The target is the ATP-cone domain of the transcriptional repressor NrdR from Syntrophotalea carbinolica. Its binding site is largely helical, with valines and aromatic side chains alongside many lysines and arginines.

Target sequence: PLIIKKDARRQPFDRKKVIGGIQRACEKRPVSIATIEKIVDTLERQLQESGEREIESKIIGQAVMDALHDLDQVAYVRFASVYRQFKDINE

The starting design is an 81-residue minibinder: SKDKRIIKKIEKAAEKFAEILLKFLKKNGVSIKKMSKKQIKELRKELRKFARDFFKDDDDDDIDPDAMADFVLEVVLFFFQ

All structures and outcomes here come from computation, not from measurement. The binder meets the target mainly through helices 1 and 3. Each variant is compared with its parent, the best design so far.

We begin with Ile7Ala in helix 1, where the isoleucine rests against the target's Gln73, Val74 and Val77. The mutation is predicted to improve binding slightly, and this variant becomes the parent. Alanine keeps only the Val77 contact, so the branched isoleucine may have been an imperfect fit.

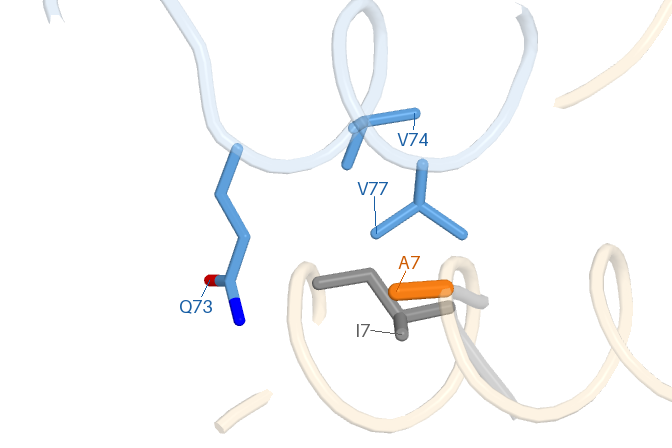
Ile7Ala beside target Gln73, Val74 and Val77, with the old side chain gray, the new one orange and target residues blue. Each close-up shows one of several predicted models, with close polar atoms joined by dashes; the description keeps to bonds found in a majority of the models.

Ala67Lys changes a helix 3 residue that lies against target Glu27. Predicted binding is about the same, and the parent stays. Lysine forms a salt bridge with Glu27, but the cost of shedding water and ordering a flexible side chain may offset the attraction.

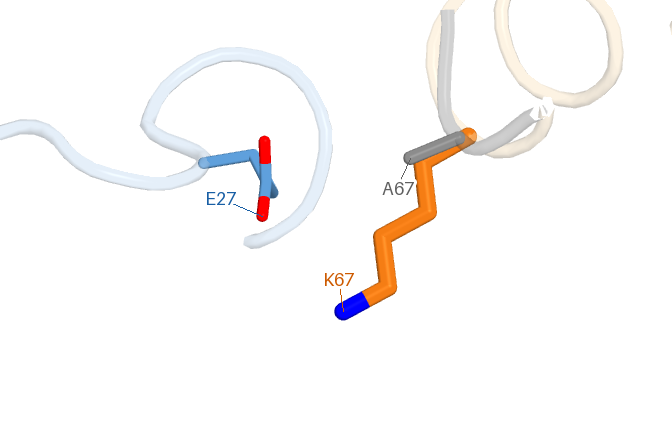
Ala67Lys beside target Glu27.

Phe80Tyr adds a hydroxyl to a helix 3 ring that contacts target Tyr83, Phe86, Lys87 and Asn90. It is predicted to impair binding and is dropped. Tyrosine hydrogen-bonds to the backbone of Phe86 and Lys87 and reaches target Lys6, but leaves Tyr83. The polar bonds probably do not repay the lost aromatic packing.

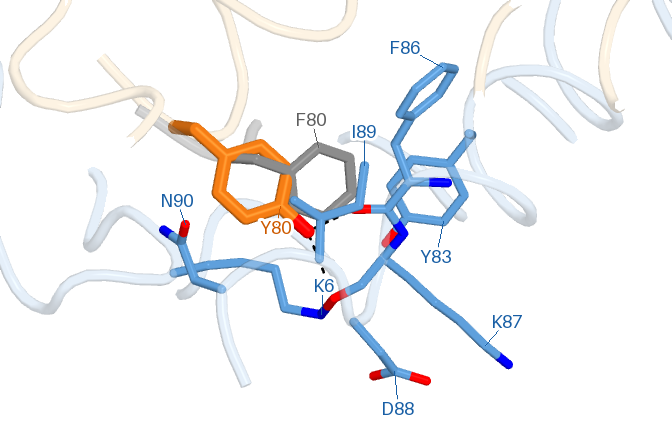
Phe80Tyr among target Lys6, Tyr83, Phe86, Lys87 and Asn90.

Next, Ile63Asp is paired with Ala67Lys. The loop isoleucine grazes target Lys28 and Arg78, while the alanine meets Glu27. The pair is predicted to impair binding, so the parent stands. Asp63 contacts Lys28 and forms a salt bridge with Arg78, and Lys67 again pairs with Glu27. Since the lysine alone was neutral, suspicion falls on the aspartate in this setting, although its contacts do not explain the loss.

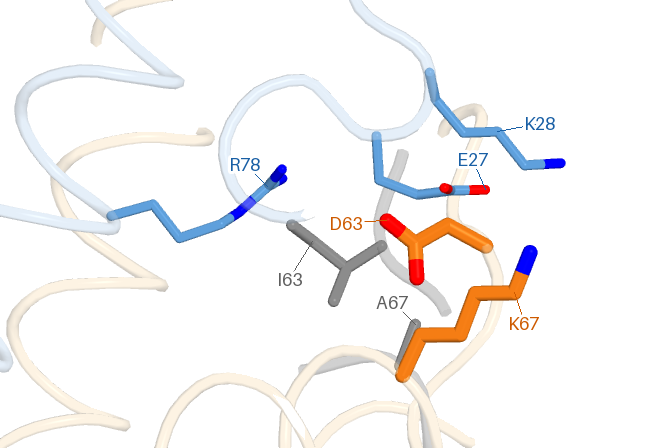
Ile63Asp and Ala67Lys with target Glu27, Lys28 and Arg78.

Another variant combines Glu15Gln, Asp60Trp and Phe71Asn. Glu15 in helix 1 brushes target Gln85, loop residue Asp60 makes a backbone hydrogen bond with target Lys28, and Phe71 in helix 3 sits among target Arg24, Ala25, Arg78, Phe79 and Val82. This set is predicted to impair binding severely and is discarded. No reliable bound arrangement emerges. Replacing a well-packed ring with a small polar amide is the likeliest cause, but it is not tested alone.

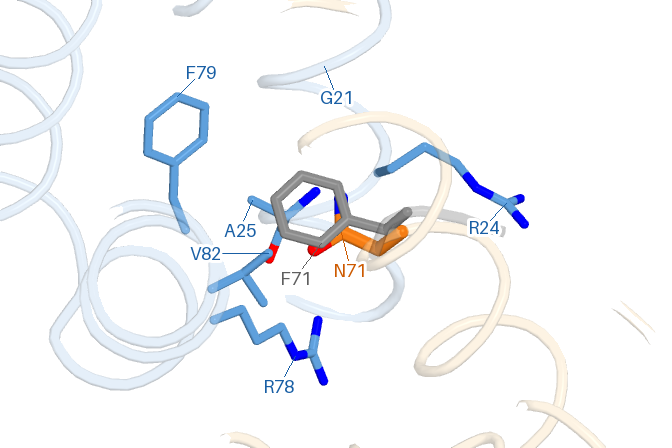
Phe71Asn with target Gly21, Arg24, Ala25, Arg78, Phe79 and Val82.

Now consider Leu22Lys, Ile63Val and Met68Asp. Leu22 in helix 1 touches target Ile89, Ile63 skims target Lys28 and Arg78, and Met68 in helix 3 leans on that arginine. Predicted binding hardly moves, and none is kept. Lys22 still touches Ile89, Val63 skims only Lys28, and Asp68 forms a salt bridge with Arg78. Packing lost at target Val77 and Asn90 may cancel any gain.

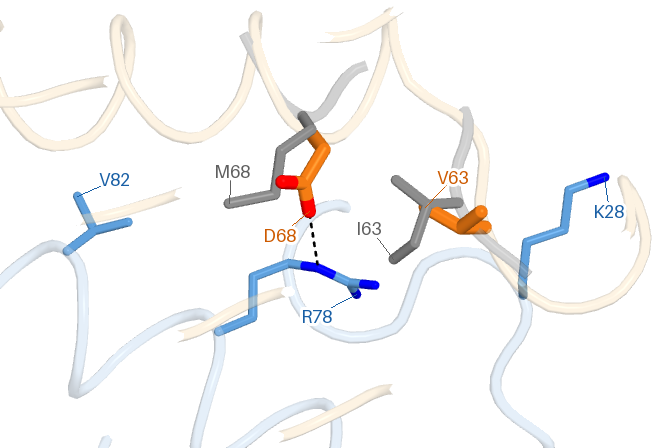
Met68Asp and Ile63Val near target Lys28, Arg78 and Val82.

Ala7Met, Glu15Pro, Met68Gln and Phe78Leu arrive together. In that order, the old residues touch target Val77, Gln85 (faintly), Arg78 and Lys17, and Phe78 in helix 3 also makes a backbone hydrogen bond with target Lys5. The combination is predicted to improve binding, and all four carry forward. Met7 spans target Gln73, Val74 and Val77, Gln68 hydrogen-bonds to Arg78, Leu78 shifts the backbone bond to target Lys6, and Pro15 stays marginal. Flexible methionine may fit where isoleucine was awkward, though credit cannot be divided here.

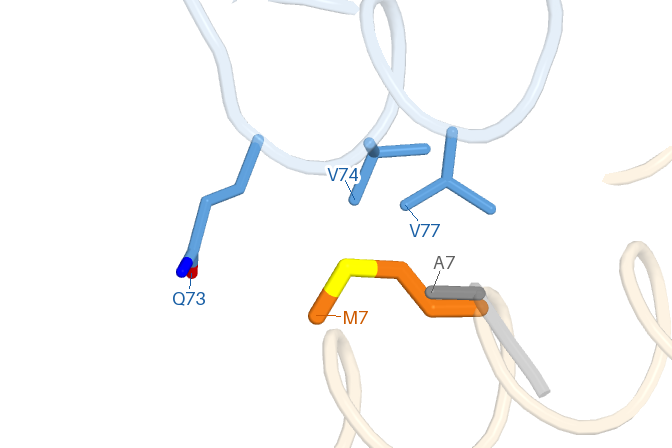
Ala7Met beside target Gln73, Val74 and Val77.

The following variant carries Ile32Asn, Val72Met and Gln81Trp. Loop residue Ile32 just reaches target Asn90, Val72 in helix 3 contacts target Val82 and Phe86, and terminal Gln81 has a backbone hydrogen bond with target Arg9. Together they are predicted to impair binding greatly and are set aside. Met72 and Trp81 keep those contacts, and Asn32 grazes target Asp7. Elsewhere, salt bridges to target Asp7 and Arg24 disappear, suggesting an indirect disturbance.

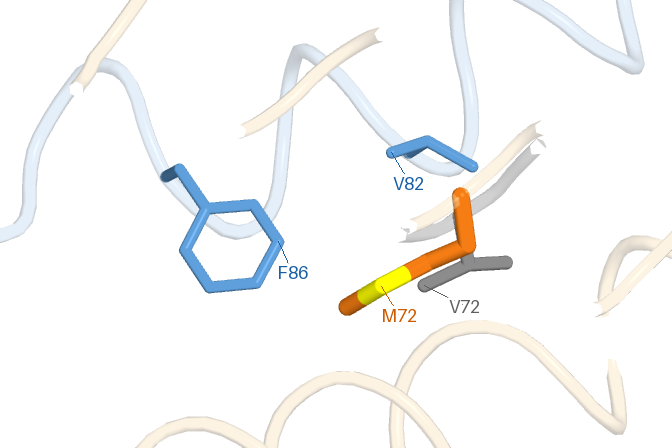
Val72Met beside target Val82 and Phe86.

Asp60Gly removes a loop side chain that has no lasting target contact in this parent. The change is predicted to impair binding and is not retained. Glycine makes no steady contact either, so direct contacts offer no explanation. It may loosen the loop, or remove useful negative charge near a basic surface.

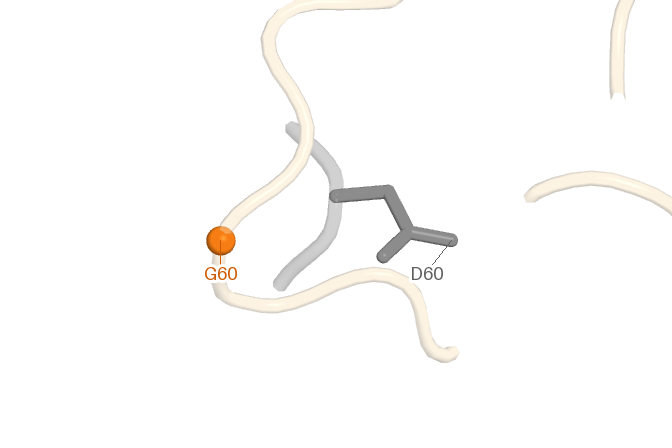
Asp60Gly, with no target residue close enough to be drawn.

Ile10Leu swaps isomers in helix 1, where isoleucine touches target Val77 and Arg78. This is predicted to improve binding and gives a new parent. Leucine retains only Arg78, while the binder's Phe79 gains a backbone hydrogen bond with target Ser57. Moving the branch away from the backbone may let the helix settle more comfortably.

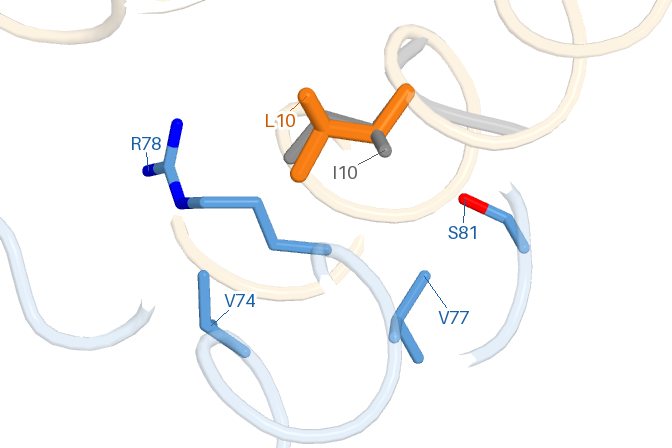
Ile10Leu near target Val74, Val77, Arg78 and Ser81.

Ala67Lys returns, now with Val76Leu, also in helix 3. The alanine only skims target Glu27, and the valine rests on target Phe86. The two are predicted to improve binding, and both are kept. Lys67 forms its salt bridge, and Leu76 stays on Phe86. The lysine's earlier neutrality hints that leucine fills the space better, but the parent has changed since then.

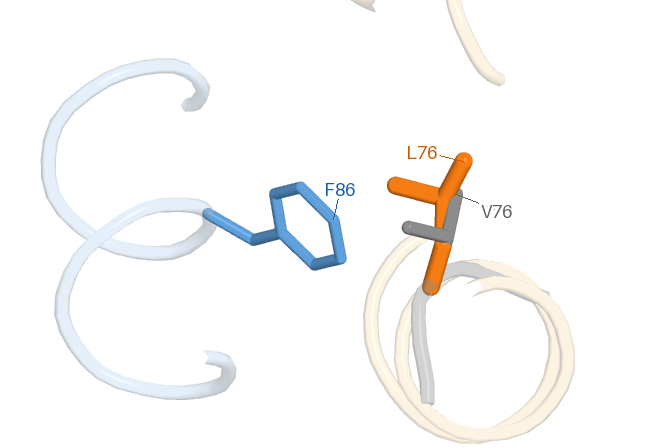
Val76Leu beside target Phe86.

Leu76Trp further enlarges this side chain against target Phe86. It is predicted to impair binding sharply, so leucine remains. Tryptophan still touches Phe86, but the binder's Lys33 loses its bonds to target Asp7 and Arg9. The bulky indole probably exceeds the available room and displaces its neighbors.

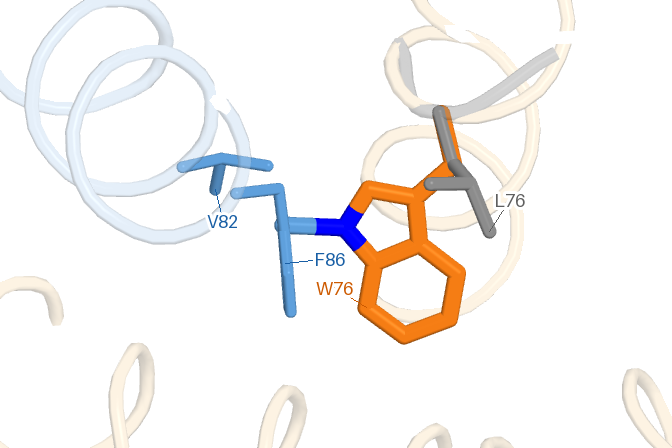
Leu76Trp beside target Val82 and Phe86.

Leu21Met alters a helix 1 residue that also contacts target Phe86. The mutation is predicted to leave binding essentially unchanged and is not adopted. Methionine keeps Phe86 and adds target Ile89, suggesting that either hydrophobic side chain serves adequately.

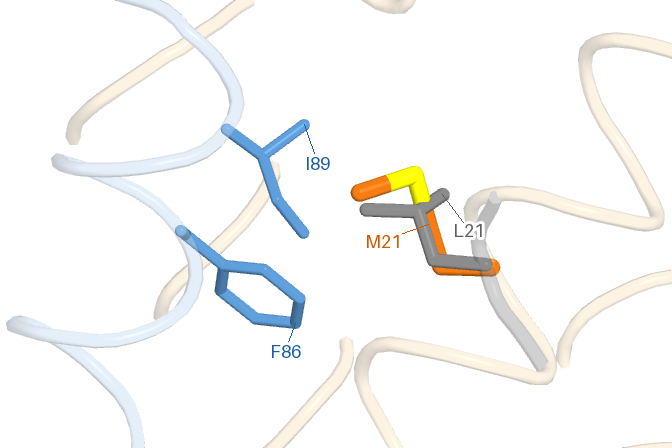
Leu21Met beside target Phe86 and Ile89.

Met7Ile, Leu10Ile, Ala14Arg and Pro15Glu all fall in helix 1. Met7 covers target Gln73, Val74 and Val77, Leu10 meets target Arg78, Ala14 lies against target Ser81 and Val82, and Pro15 brushes target Gln85. The variant is predicted to impair binding heavily and is rejected. Ile7 keeps the same partners, Ile10 adds Val77, Arg14 trades Val82 for a hydrogen bond to Gln85, and Glu15 remains peripheral. Undoing Ile10Leu probably contributes, and arginine may crowd a spot suited to alanine.

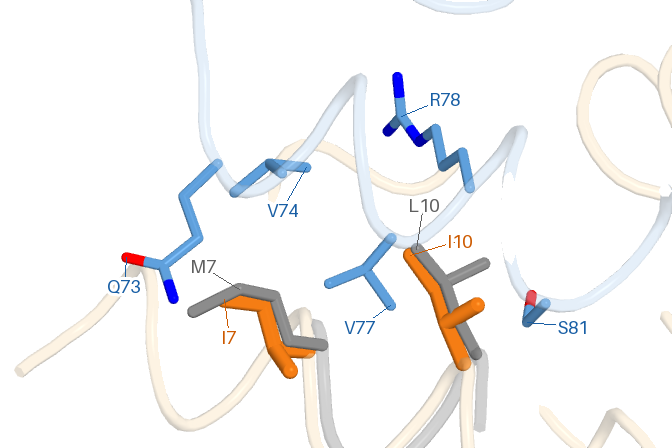
Met7Ile and Leu10Ile with target Gln73, Val74, Val77, Arg78 and Ser81.

Now take Ile63Asp, Val72Ala and Gln81Asn. Here Ile63 has no stable target contact, Val72 touches target Val82 and Phe86, and Gln81 has its backbone bond with target Arg9. The trio is predicted to improve binding slightly and becomes the parent. Ala72 keeps only Phe86, Asn81 makes just glancing contacts, and Asp63 forms no salt bridge this time. The binder gains packing on target Gln85, Ile89 and Asn90, perhaps because the smaller alanine allows a closer approach, though no mutation is isolated.

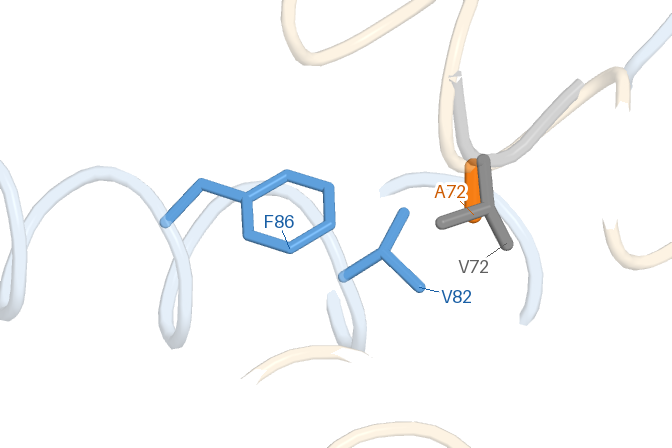
Val72Ala beside target Val82 and Phe86.

Met7Ala shortens the side chain lying across target Gln73, Val74 and Val77. It is predicted to impair binding greatly, and methionine stays. Alanine touches only target Val77 and Arg78, and the binder's Asp3 loses Val74. Alanine narrowly beat isoleucine in an earlier parent, so size alone is an unlikely explanation. This patch seems to reward a long, unbranched chain that can adapt to it.

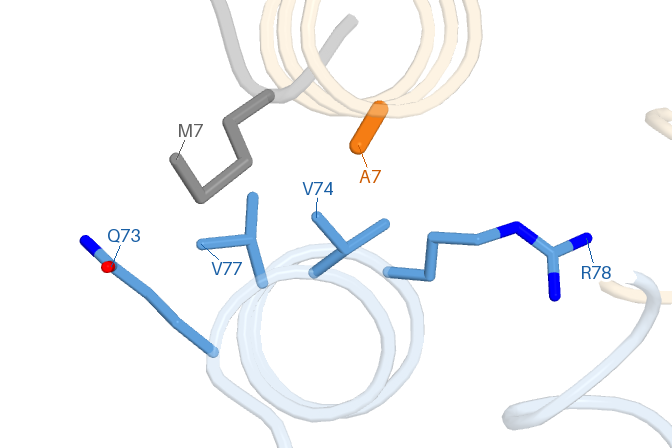
Met7Ala near target Gln73, Val74, Val77 and Arg78.

The best design overall is therefore the variant that introduced Ile63Asp, Val72Ala and Gln81Asn. Relative to the start, it also carries Ile7Met, Ile10Leu, Glu15Pro, Ala67Lys, Met68Gln, Val76Leu and Phe78Leu, and its predicted binding is far better.

Final sequence: SKDKRIMKKLEKAAPKFAEILLKFLKKNGVSIKKMSKKQIKELRKELRKFARDFFKDDDDDDDDPDKQADFALEVLLLFFN

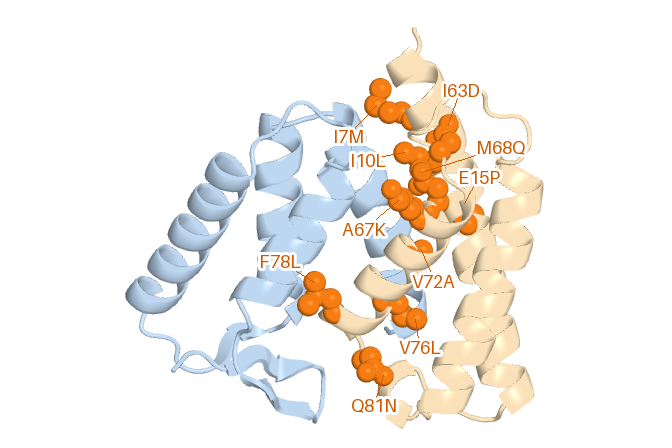
The final complex, with the target pale blue, the binder pale orange and side chains that differ from the start as orange spheres.

Against this target, the predictions favor hydrophobic side chains of well-matched shape. On binder helix 1, that means methionine at position 7 over target Gln73, Val74 and Val77, leucine at 10 against target Arg78, and probably a small residue at 14. Position 21 accepts leucine or methionine.

On binder helix 3, they favor phenylalanine at 80 and probably at 71, with leucine at 76 and perhaps alanine at 72 against target Phe86. The binder's Val75 and Phe79 supply further packing, and its Lys33 and Glu74 form salt bridges with target Asp7 and Arg24, although these four positions are never varied.

The predictions disfavor tryptophan at binder position 76, tyrosine at 80, glycine at 60 and trimming Met7 to alanine. An added salt bridge to target Glu27 or Arg78 is no assurance of better predicted binding, so the fit of the nonpolar side chains deserves attention first.